# Fitting a nanobody to a GntR family protein

The target is a regulatory GntR family protein from Micromonosporaceae, and the sequence shown may be just one domain of it. The site is a largely helical surface bordered by strands and loops.

Target: MPVKPKWEQLVDHLRSQIESGELSPGDQLPSTAQLREQHNVSTTVVRRAILMLQMQGIVQGVHGLGVFVADRDEAAGS

Starting nanobody (VHH): QVQLQESGGGLVQAGGSLRLSCAASEHLSDDDVMGWFRQAPGKEREFVAAIYGSGTGAYYADSVKGRFTISRDNAKRTQYLQMSSLKPEDTAVYYCAALIPDDDSDYDDAMEYWGQGTQVTVSS

Structure prediction before any mutation:
């Protein structure tokens, strides 16, 4: 069986945490430094994984604050 | 500022194939992500597929996995969505999107760009 790239493994791991409720809408994801240490991966791998999650709409960046689990269609009035 | 232009939409019978194209006005880097979303009438816009700028590392929504393939031609600054085994449920406006990270900050400042959309209609 081919081994998945590290960025995909990280994407799948973080998605699993969100789907299980371990990370809830509005929770902040660990920082780049924390993810690097926790998963023993490079900064590039972390950035690729987070960007793919952002593209899917699963997480969102908040300027100056970090990356957060996205709320499903909960934005009232928009 | 990046501009995205979709093309290749149209009317096709169920079981048929279409290839959508999305041209970018500027060269995108290997670290950017480009992708496709779709929105059917009365439904929320939904993710379809995405690919890193390197042309490696594609990710698909479960509803299209095995039927759609995303690819890039960086020399032409164009990404493609090859759609096969089309179903009436695939009828939607398809949007090209790009997510471009800011080199001076982490992923939380990535710039988001969208095309105008191209209609795909799959008749039964």

All structures and binding effects here are a prediction model's estimates, not measurements. Numbering runs sequentially along each chain, without an antibody scheme. Every mutation is in the nanobody, and each trial is compared with the working design, the best so far.

## The helical face and its border

Problem 1. Does Ala50Pro + Asp109Glu make the binder–target association less stable?

Solution. Yes, the predicted association is less stable, and the pair is dropped. Ala50 in CDR2 originally rests against target Met52, while Asp109 in CDR3 hydrogen-bonds to target His63. The variant cannot be placed reliably on the target. Proline may distort the backbone, but neither mutation can be blamed individually.

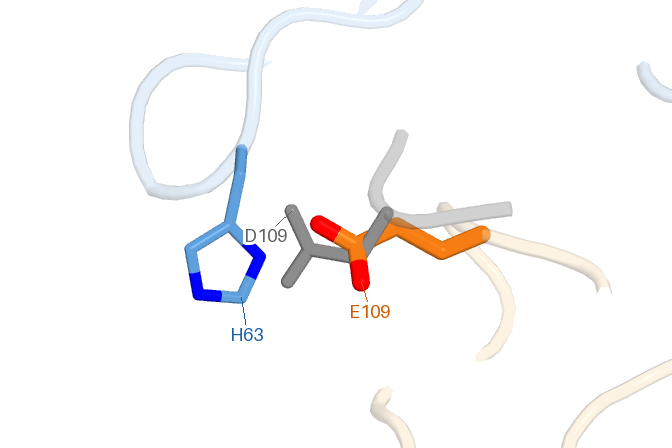
Asp109Glu beside target His63, with the old side chain gray, the new one orange and target residues blue. Throughout, dashed lines are the polar contacts of just the one model drawn; the discussion ignores those that don't recur across predictions.

Problem 2. How does the Leu99Ser variant bind compared with the working design?

Solution. It is predicted to bind far more weakly, so leucine stays. Leu99 in CDR3 nestles against target Leu51, Gln54 and Met55. The variant has no dependable binding geometry; small, polar serine probably cannot cover this largely hydrophobic patch.

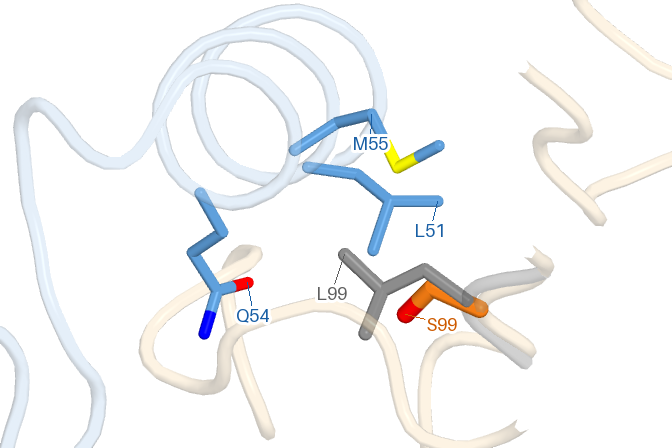
Leu99Ser overlaid on the earlier pose, with target Leu51, Gln54 and Met55.

Problem 3. Is it true that Gly35Phe would leave binding unaffected?

Solution. No, predicted binding drops sharply, and glycine stays. Gly35 in CDR1 only grazes target Met55. The variant's placement is uncertain, but a bulky ring plausibly finds no room here.

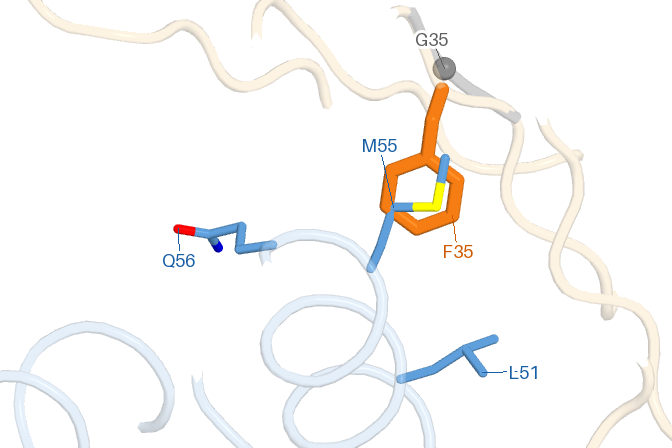
Gly35Phe overlaid on the earlier pose, with target Leu51, Met55 and Gln56.

Problem 4. Might Asp109Tyr make this nanobody a weaker binder?

Solution. Not weaker, just equivalent in the prediction, so aspartate stays. Tyrosine still leans on target His63 but loses the hydrogen bond, suggesting that this bond is replaceable.

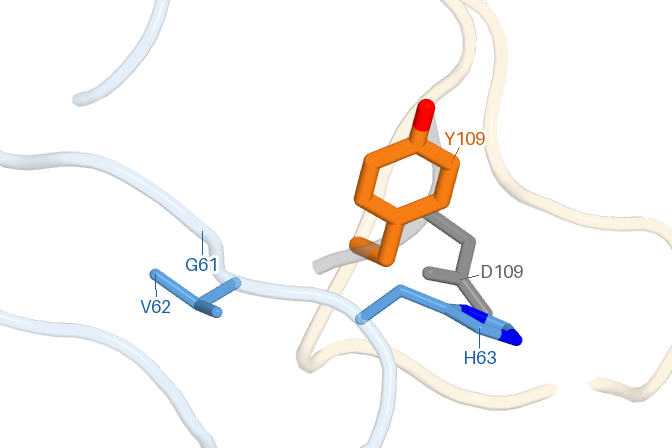
Asp109Tyr with target Gly61, Val62 and His63.

## CDR loops across the helices and strands

Problem 5. Does Thr56Asp + Pro101Val make the association less stable?

Solution. No, the modelled association becomes more stable, and both mutations are carried forward. In CDR2, Thr56 scarcely reaches target Arg48, whereas negatively charged Asp56 forms a salt bridge with it. In CDR3, Val101 lies against target Leu51, as proline does.

Elsewhere, binder Asp30 and Asp31 engage target Arg48, binder Asp108 hydrogen-bonds to the backbone of target Gly64, and binder Asp109 stops packing against target His63. The salt bridge is an appealing explanation, but neither mutation is tested alone.

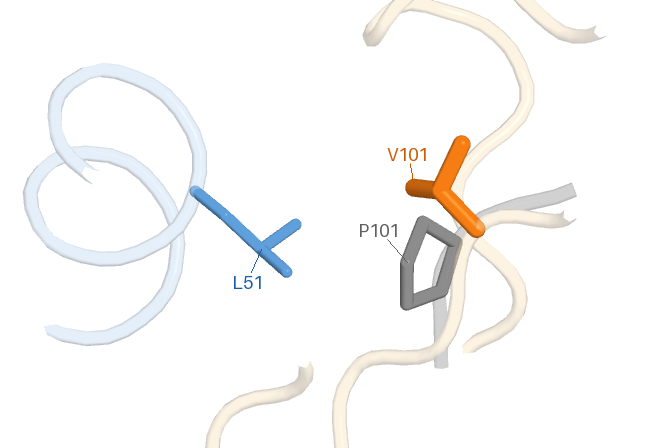
Pro101Val with target Leu51.

Problem 6. How does the Asp108Phe variant bind compared with the working design?

Solution. It is predicted to bind more tightly and becomes the working design. Asp108 in CDR3 touches target Gly61, Val62, His63 and Gly66 and bonds to the Gly64 backbone. Phenylalanine gives up that bond and lies on target Gly61, Gly66 and Val67, where burying a nonpolar ring may be easier than burying a charge.

Binder Tyr59 also gains contact with target Glu8 and hydrogen bonds to target Asp12 and Arg15, while binder Asp30 and Asp31 release target Arg48. The benefit may therefore extend beyond the mutated position.

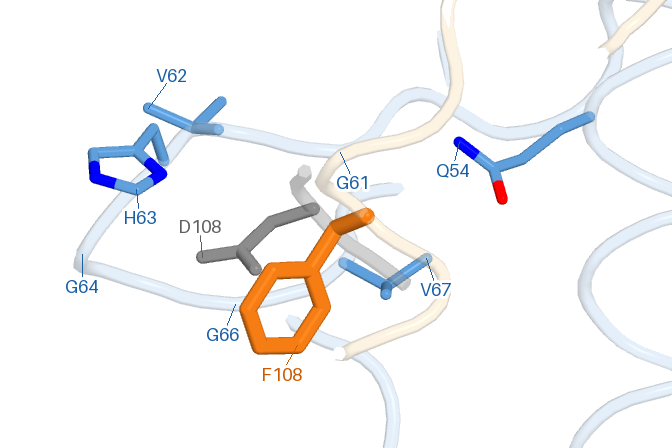
Asp108Phe with target Gln54, Gly61, Val62, His63, Gly64, Gly66 and Val67.

Problem 7. Is it true that Tyr107Phe would leave binding unaffected?

Solution. Yes, predicted binding is essentially unaffected, and tyrosine stays. Tyr107 in CDR3 hydrogen-bonds to target Thr32 and presses against target Arg47, Ile50 and Leu51. Phenylalanine holds no consistent contact, so the contacts do not explain the unchanged outcome.

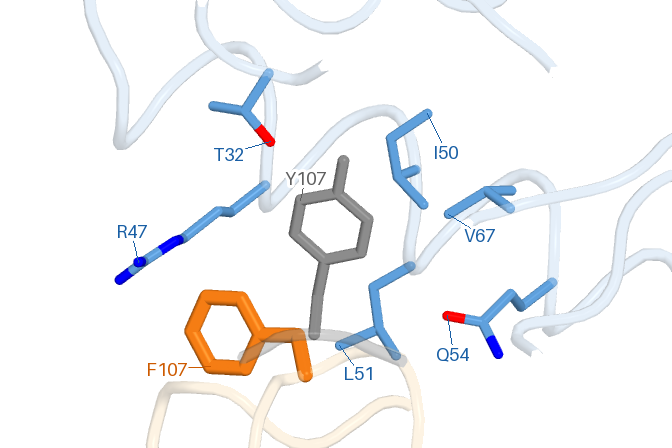
Tyr107Phe with target Thr32, Arg47, Ile50 and Leu51.

Problem 8. Might Met34Val make the nanobody a weaker binder?

Solution. Not weaker, just equivalent as modelled, so methionine stays. Either CDR1 side chain merely brushes target Met55, apparently leaving little to gain or lose.

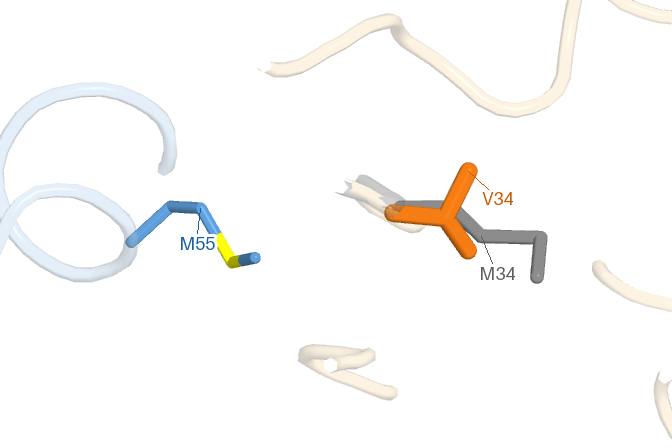
Met34Val with target Met55.

## CDR2 and target Arg48

Problem 9. Does Tyr52Phe make the association less stable?

Solution. No, computed stability is about the same, and tyrosine stays. Both rings sit against target Trp7, Arg48 and Met52. Removing the hydroxyl loses a hydrogen bond to the backbone of target Arg48, while binder Ser54 gains one to that residue. The hydroxyl appears dispensable.

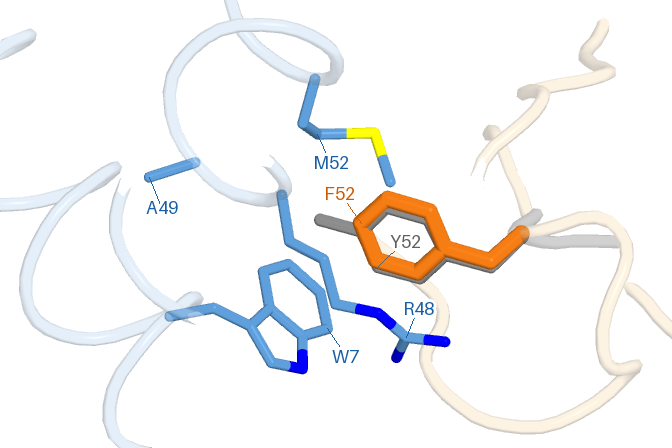
Tyr52Phe with target Trp7, Arg48, Ala49 and Met52.

Problem 10. How does the Tyr52Ile variant bind compared with the working design?

Solution. It is expected to bind more weakly and is dropped. Isoleucine still meets target Trp7 and Arg48 but loses Met52 and the backbone hydrogen bond. Despite some new packing elsewhere, binder Asp56 loses its salt bridge and binder Tyr59 its bond to target Arg15. Since phenylalanine is tolerated, a broad, flat ring probably fits better than a shorter, branched chain.

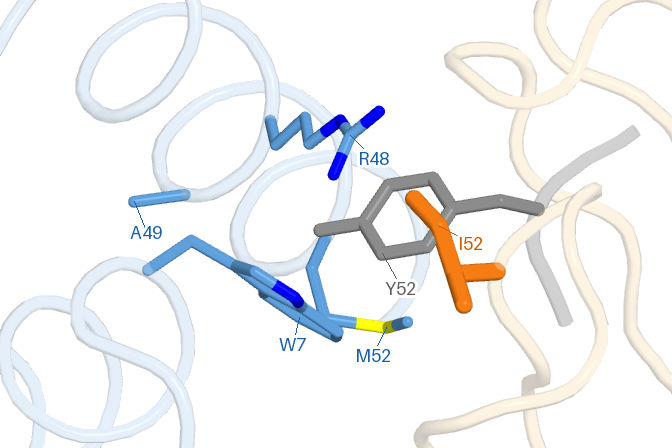
Tyr52Ile with target Trp7, Arg48, Ala49 and Met52.

## Along the target helix bearing Leu51 and Met55

Problem 11. Is it true that Ala110Thr would leave binding unaffected?

Solution. No, predicted binding rises, and threonine is carried forward. Ala110 in CDR3 skims target Leu51, and threonine only skims Leu51 and Gln54, which explains little. Meanwhile, binder Tyr107 moves from target Arg47 and Ile50 to target His63, Gly64 and Leu65, so the gain may come from a rearranged CDR3.

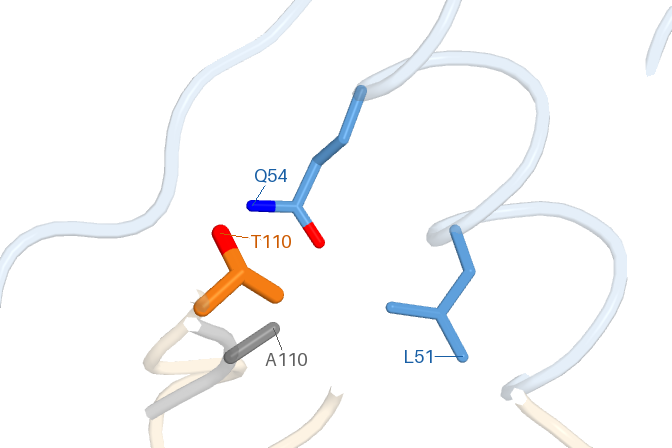
Ala110Thr with target Leu51 and Gln54.

Problem 12. Might Met34Val weaken this updated working design?

Solution. No, predicted binding is again equivalent, and methionine stays. Both residues remain at the fringe of target Met55. A new contact between binder framework Glu44 and target Ala76 brings no evident benefit.

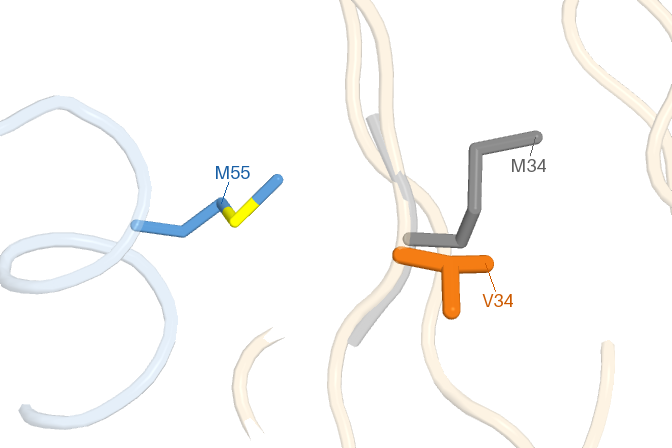
Met34Val beside target Met55.

Problem 13. Does Tyr52Phe make the association less stable with binder Thr110 present?

Solution. No, modelled stability is about the same, and tyrosine stays. The ring again keeps target Trp7, Arg48 and Met52 without the backbone bond. This time binder Ser54 adds no bond, strengthening the inference that the ring matters most. Binder Glu44 also loses its close approach to like-charged target Asp73.

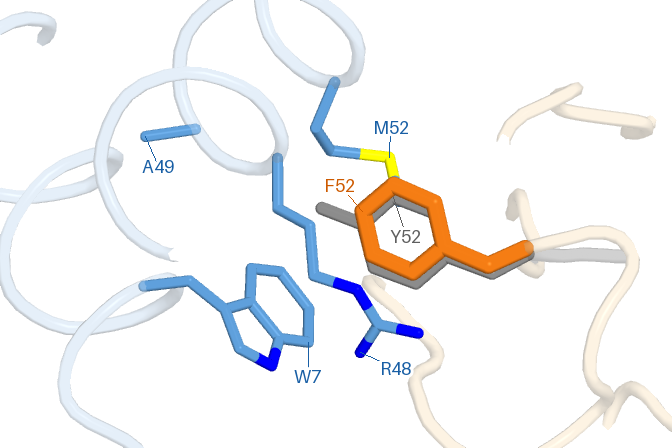
Tyr52Phe beside target Trp7, Arg48, Ala49 and Met52.

Problem 14. How does the Asp31Lys + Tyr52Asp variant bind compared with the working design?

Solution. It is predicted to bind more weakly, and both mutations are dropped. CDR1 position 31 hardly meets target Leu51 before or after. Asp52 forms a salt bridge with target Arg48 but loses the backbone bond and the contacts with target Trp7 and Met52. Binder Asp56 loses its own bridge, so the charge pairing merely moves. Losing the ring is a plausible cause, though Lys31 may contribute.

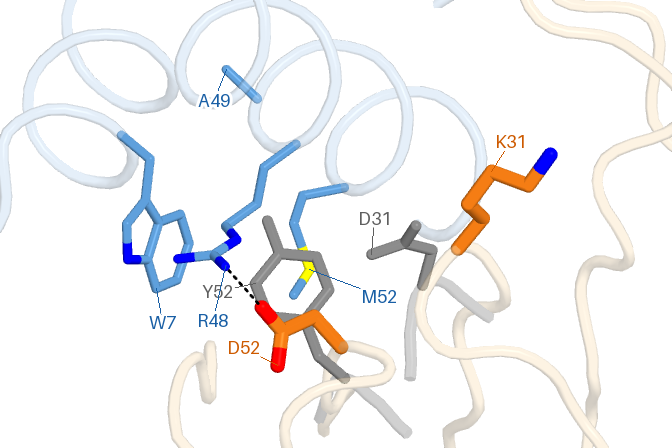
Asp31Lys + Tyr52Asp with target Trp7, Arg48, Ala49 and Met52.

Problem 15. Is it true that Glu112Arg would leave binding unaffected?

Solution. No, computed binding rises, and arginine joins the working design. Glu112 in CDR3 makes no lasting contact, whereas arginine rests on target Met55 and hydrogen-bonds to the backbone of target Gln54 and Met55. Its long side chain can donate bonds to exposed carbonyls near a helix end, which glutamate cannot, and this probably explains the gain.

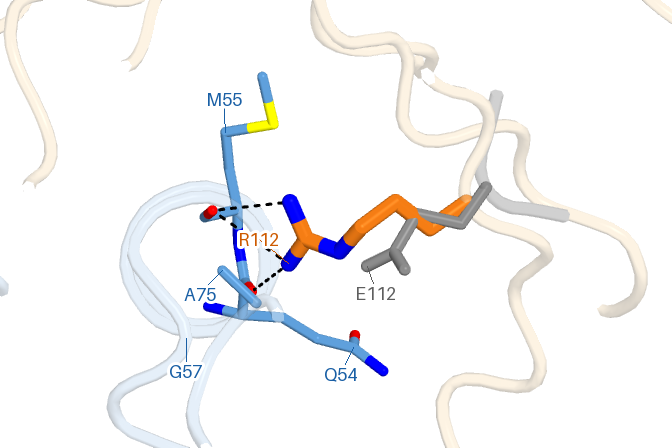
Glu112Arg with target Gln54, Met55, Gly57 and Ala75.

## The middle of CDR3

Problem 16. Might Asp106Thr make the nanobody a weaker binder?

Solution. Not weaker, just equivalent by prediction, so aspartate stays. Asp106 only grazes target Thr32 and Val67, and threonine has no regular partner, suggesting a peripheral position. Binder Tyr107 lets go of target Leu65 without apparent cost.

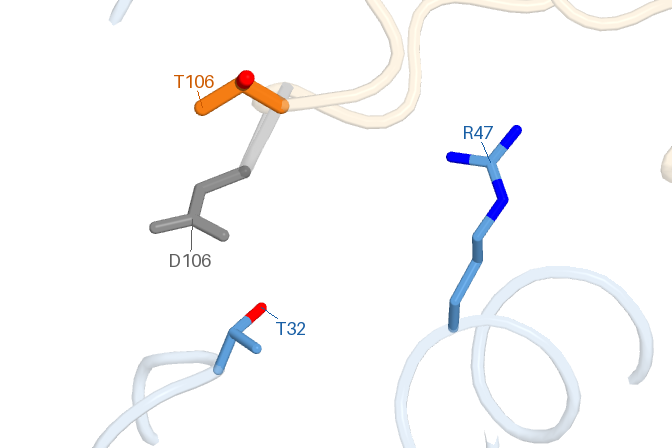
Asp106Thr with target Thr32 and Arg47.

Problem 17. Does Asp104Phe + Phe108Leu make the association less stable?

Solution. No, predicted stability is about the same, and neither is kept. Asp104 scarcely meets target Arg47, while Phe104 lies against it and bonds to it through its own backbone. Phe108 has by now shifted onto target Arg47, Ile50, Leu51 and Val67. Leucine keeps Arg47, Ile50 and a backbone-mediated bond to target Gln54, but loses Leu51 and Val67. Other contacts reshuffle too, so gains and losses may cancel.

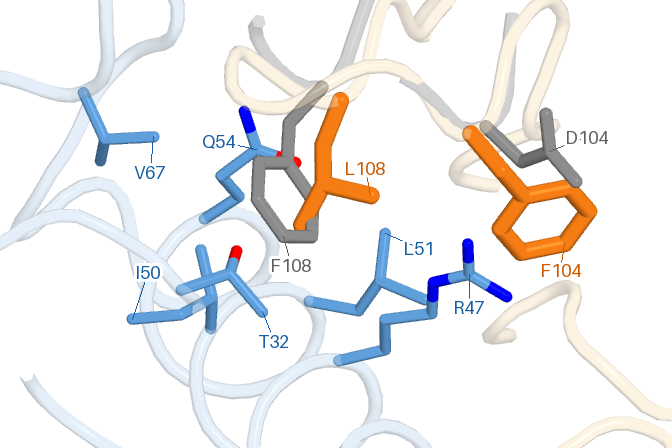
Asp104Phe + Phe108Leu with target Thr32, Arg47, Ile50, Leu51, Gln54 and Val67.

Problem 18. How does the Tyr107Phe variant bind compared with the present working design?

Solution. It is expected to bind about as well, and tyrosine stays. Either ring covers target His63, Gly64 and Leu65, so the hydroxyl seems to add little.

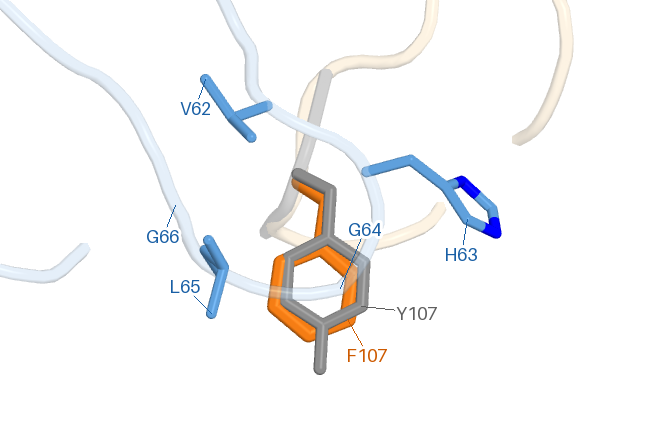
Tyr107Phe with target Val62, His63, Gly64, Leu65 and Gly66.

Problem 19. Is it true that Asp104Ser would leave binding unaffected?

Solution. Yes, modelled binding is essentially unaffected, and aspartate stays. Serine forfeits only a glancing contact with target Arg47. A new bond between the backbones of binder Arg45 and target Ala76 makes no evident difference.

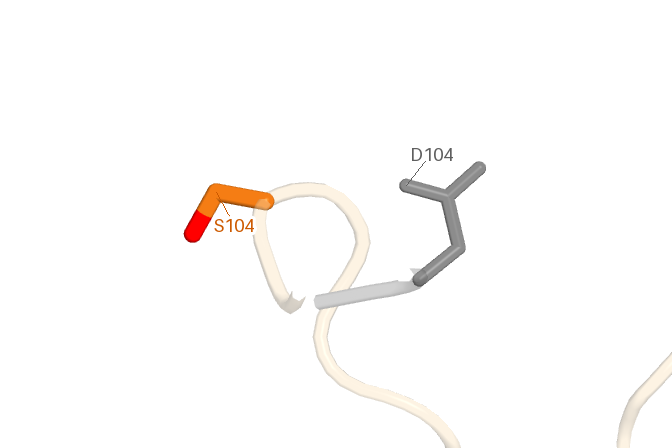
Asp104Ser with the old binder overlaid on the new pose and no target residue near enough to draw.

## The whole interface

The best design carries Thr56Asp + Pro101Val + Asp108Phe + Ala110Thr + Glu112Arg. It is predicted to bind far better than the start, with a confidently modelled interface.

Final nanobody: QVQLQESGGGLVQAGGSLRLSCAASEHLSDDDVMGWFRQAPGKEREFVAAIYGSGDGAYYADSVKGRFTISRDNAKRTQYLQMSSLKPEDTAVYYCAALIVDDDSDYFDTMRYWGQGTQVTVSS

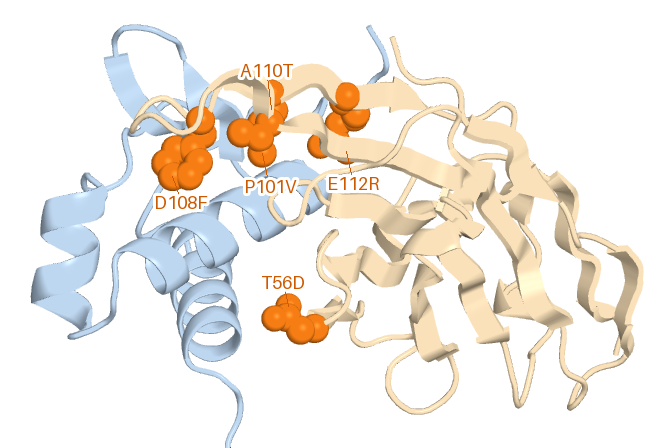
The final complex, with the target pale blue, the binder pale orange and side chains that differ from the start as orange spheres.

The predictions favor hydrophobic cover for target Leu51, Met52 and Met55, supplied by binder Val33, Phe37, Ala50, Leu99, Val101 and Phe108. They also favor an aromatic ring at binder position 52, spanning target Trp7, Arg48 and Met52.

Around this core, the favored design pairs its Asp56 and Asp62 with target Arg48 and Arg15 respectively, although Asp56 is only tested alongside Val101. Binder Tyr59 combines broad packing with hydrogen bonds to target Asp12 and Arg15. Threonine suits binder position 110, bonding to target Gln54 in the final model, and arginine suits 112, where it reaches the target backbone. Binder positions 34, 104, 106 and 107 tolerate the replacements tried.

The predictions argue most strongly against a small polar residue at binder position 99 or a bulky ring at 35. They also disfavor losing the ring at 52 and introducing Ala50Pro + Asp109Glu together.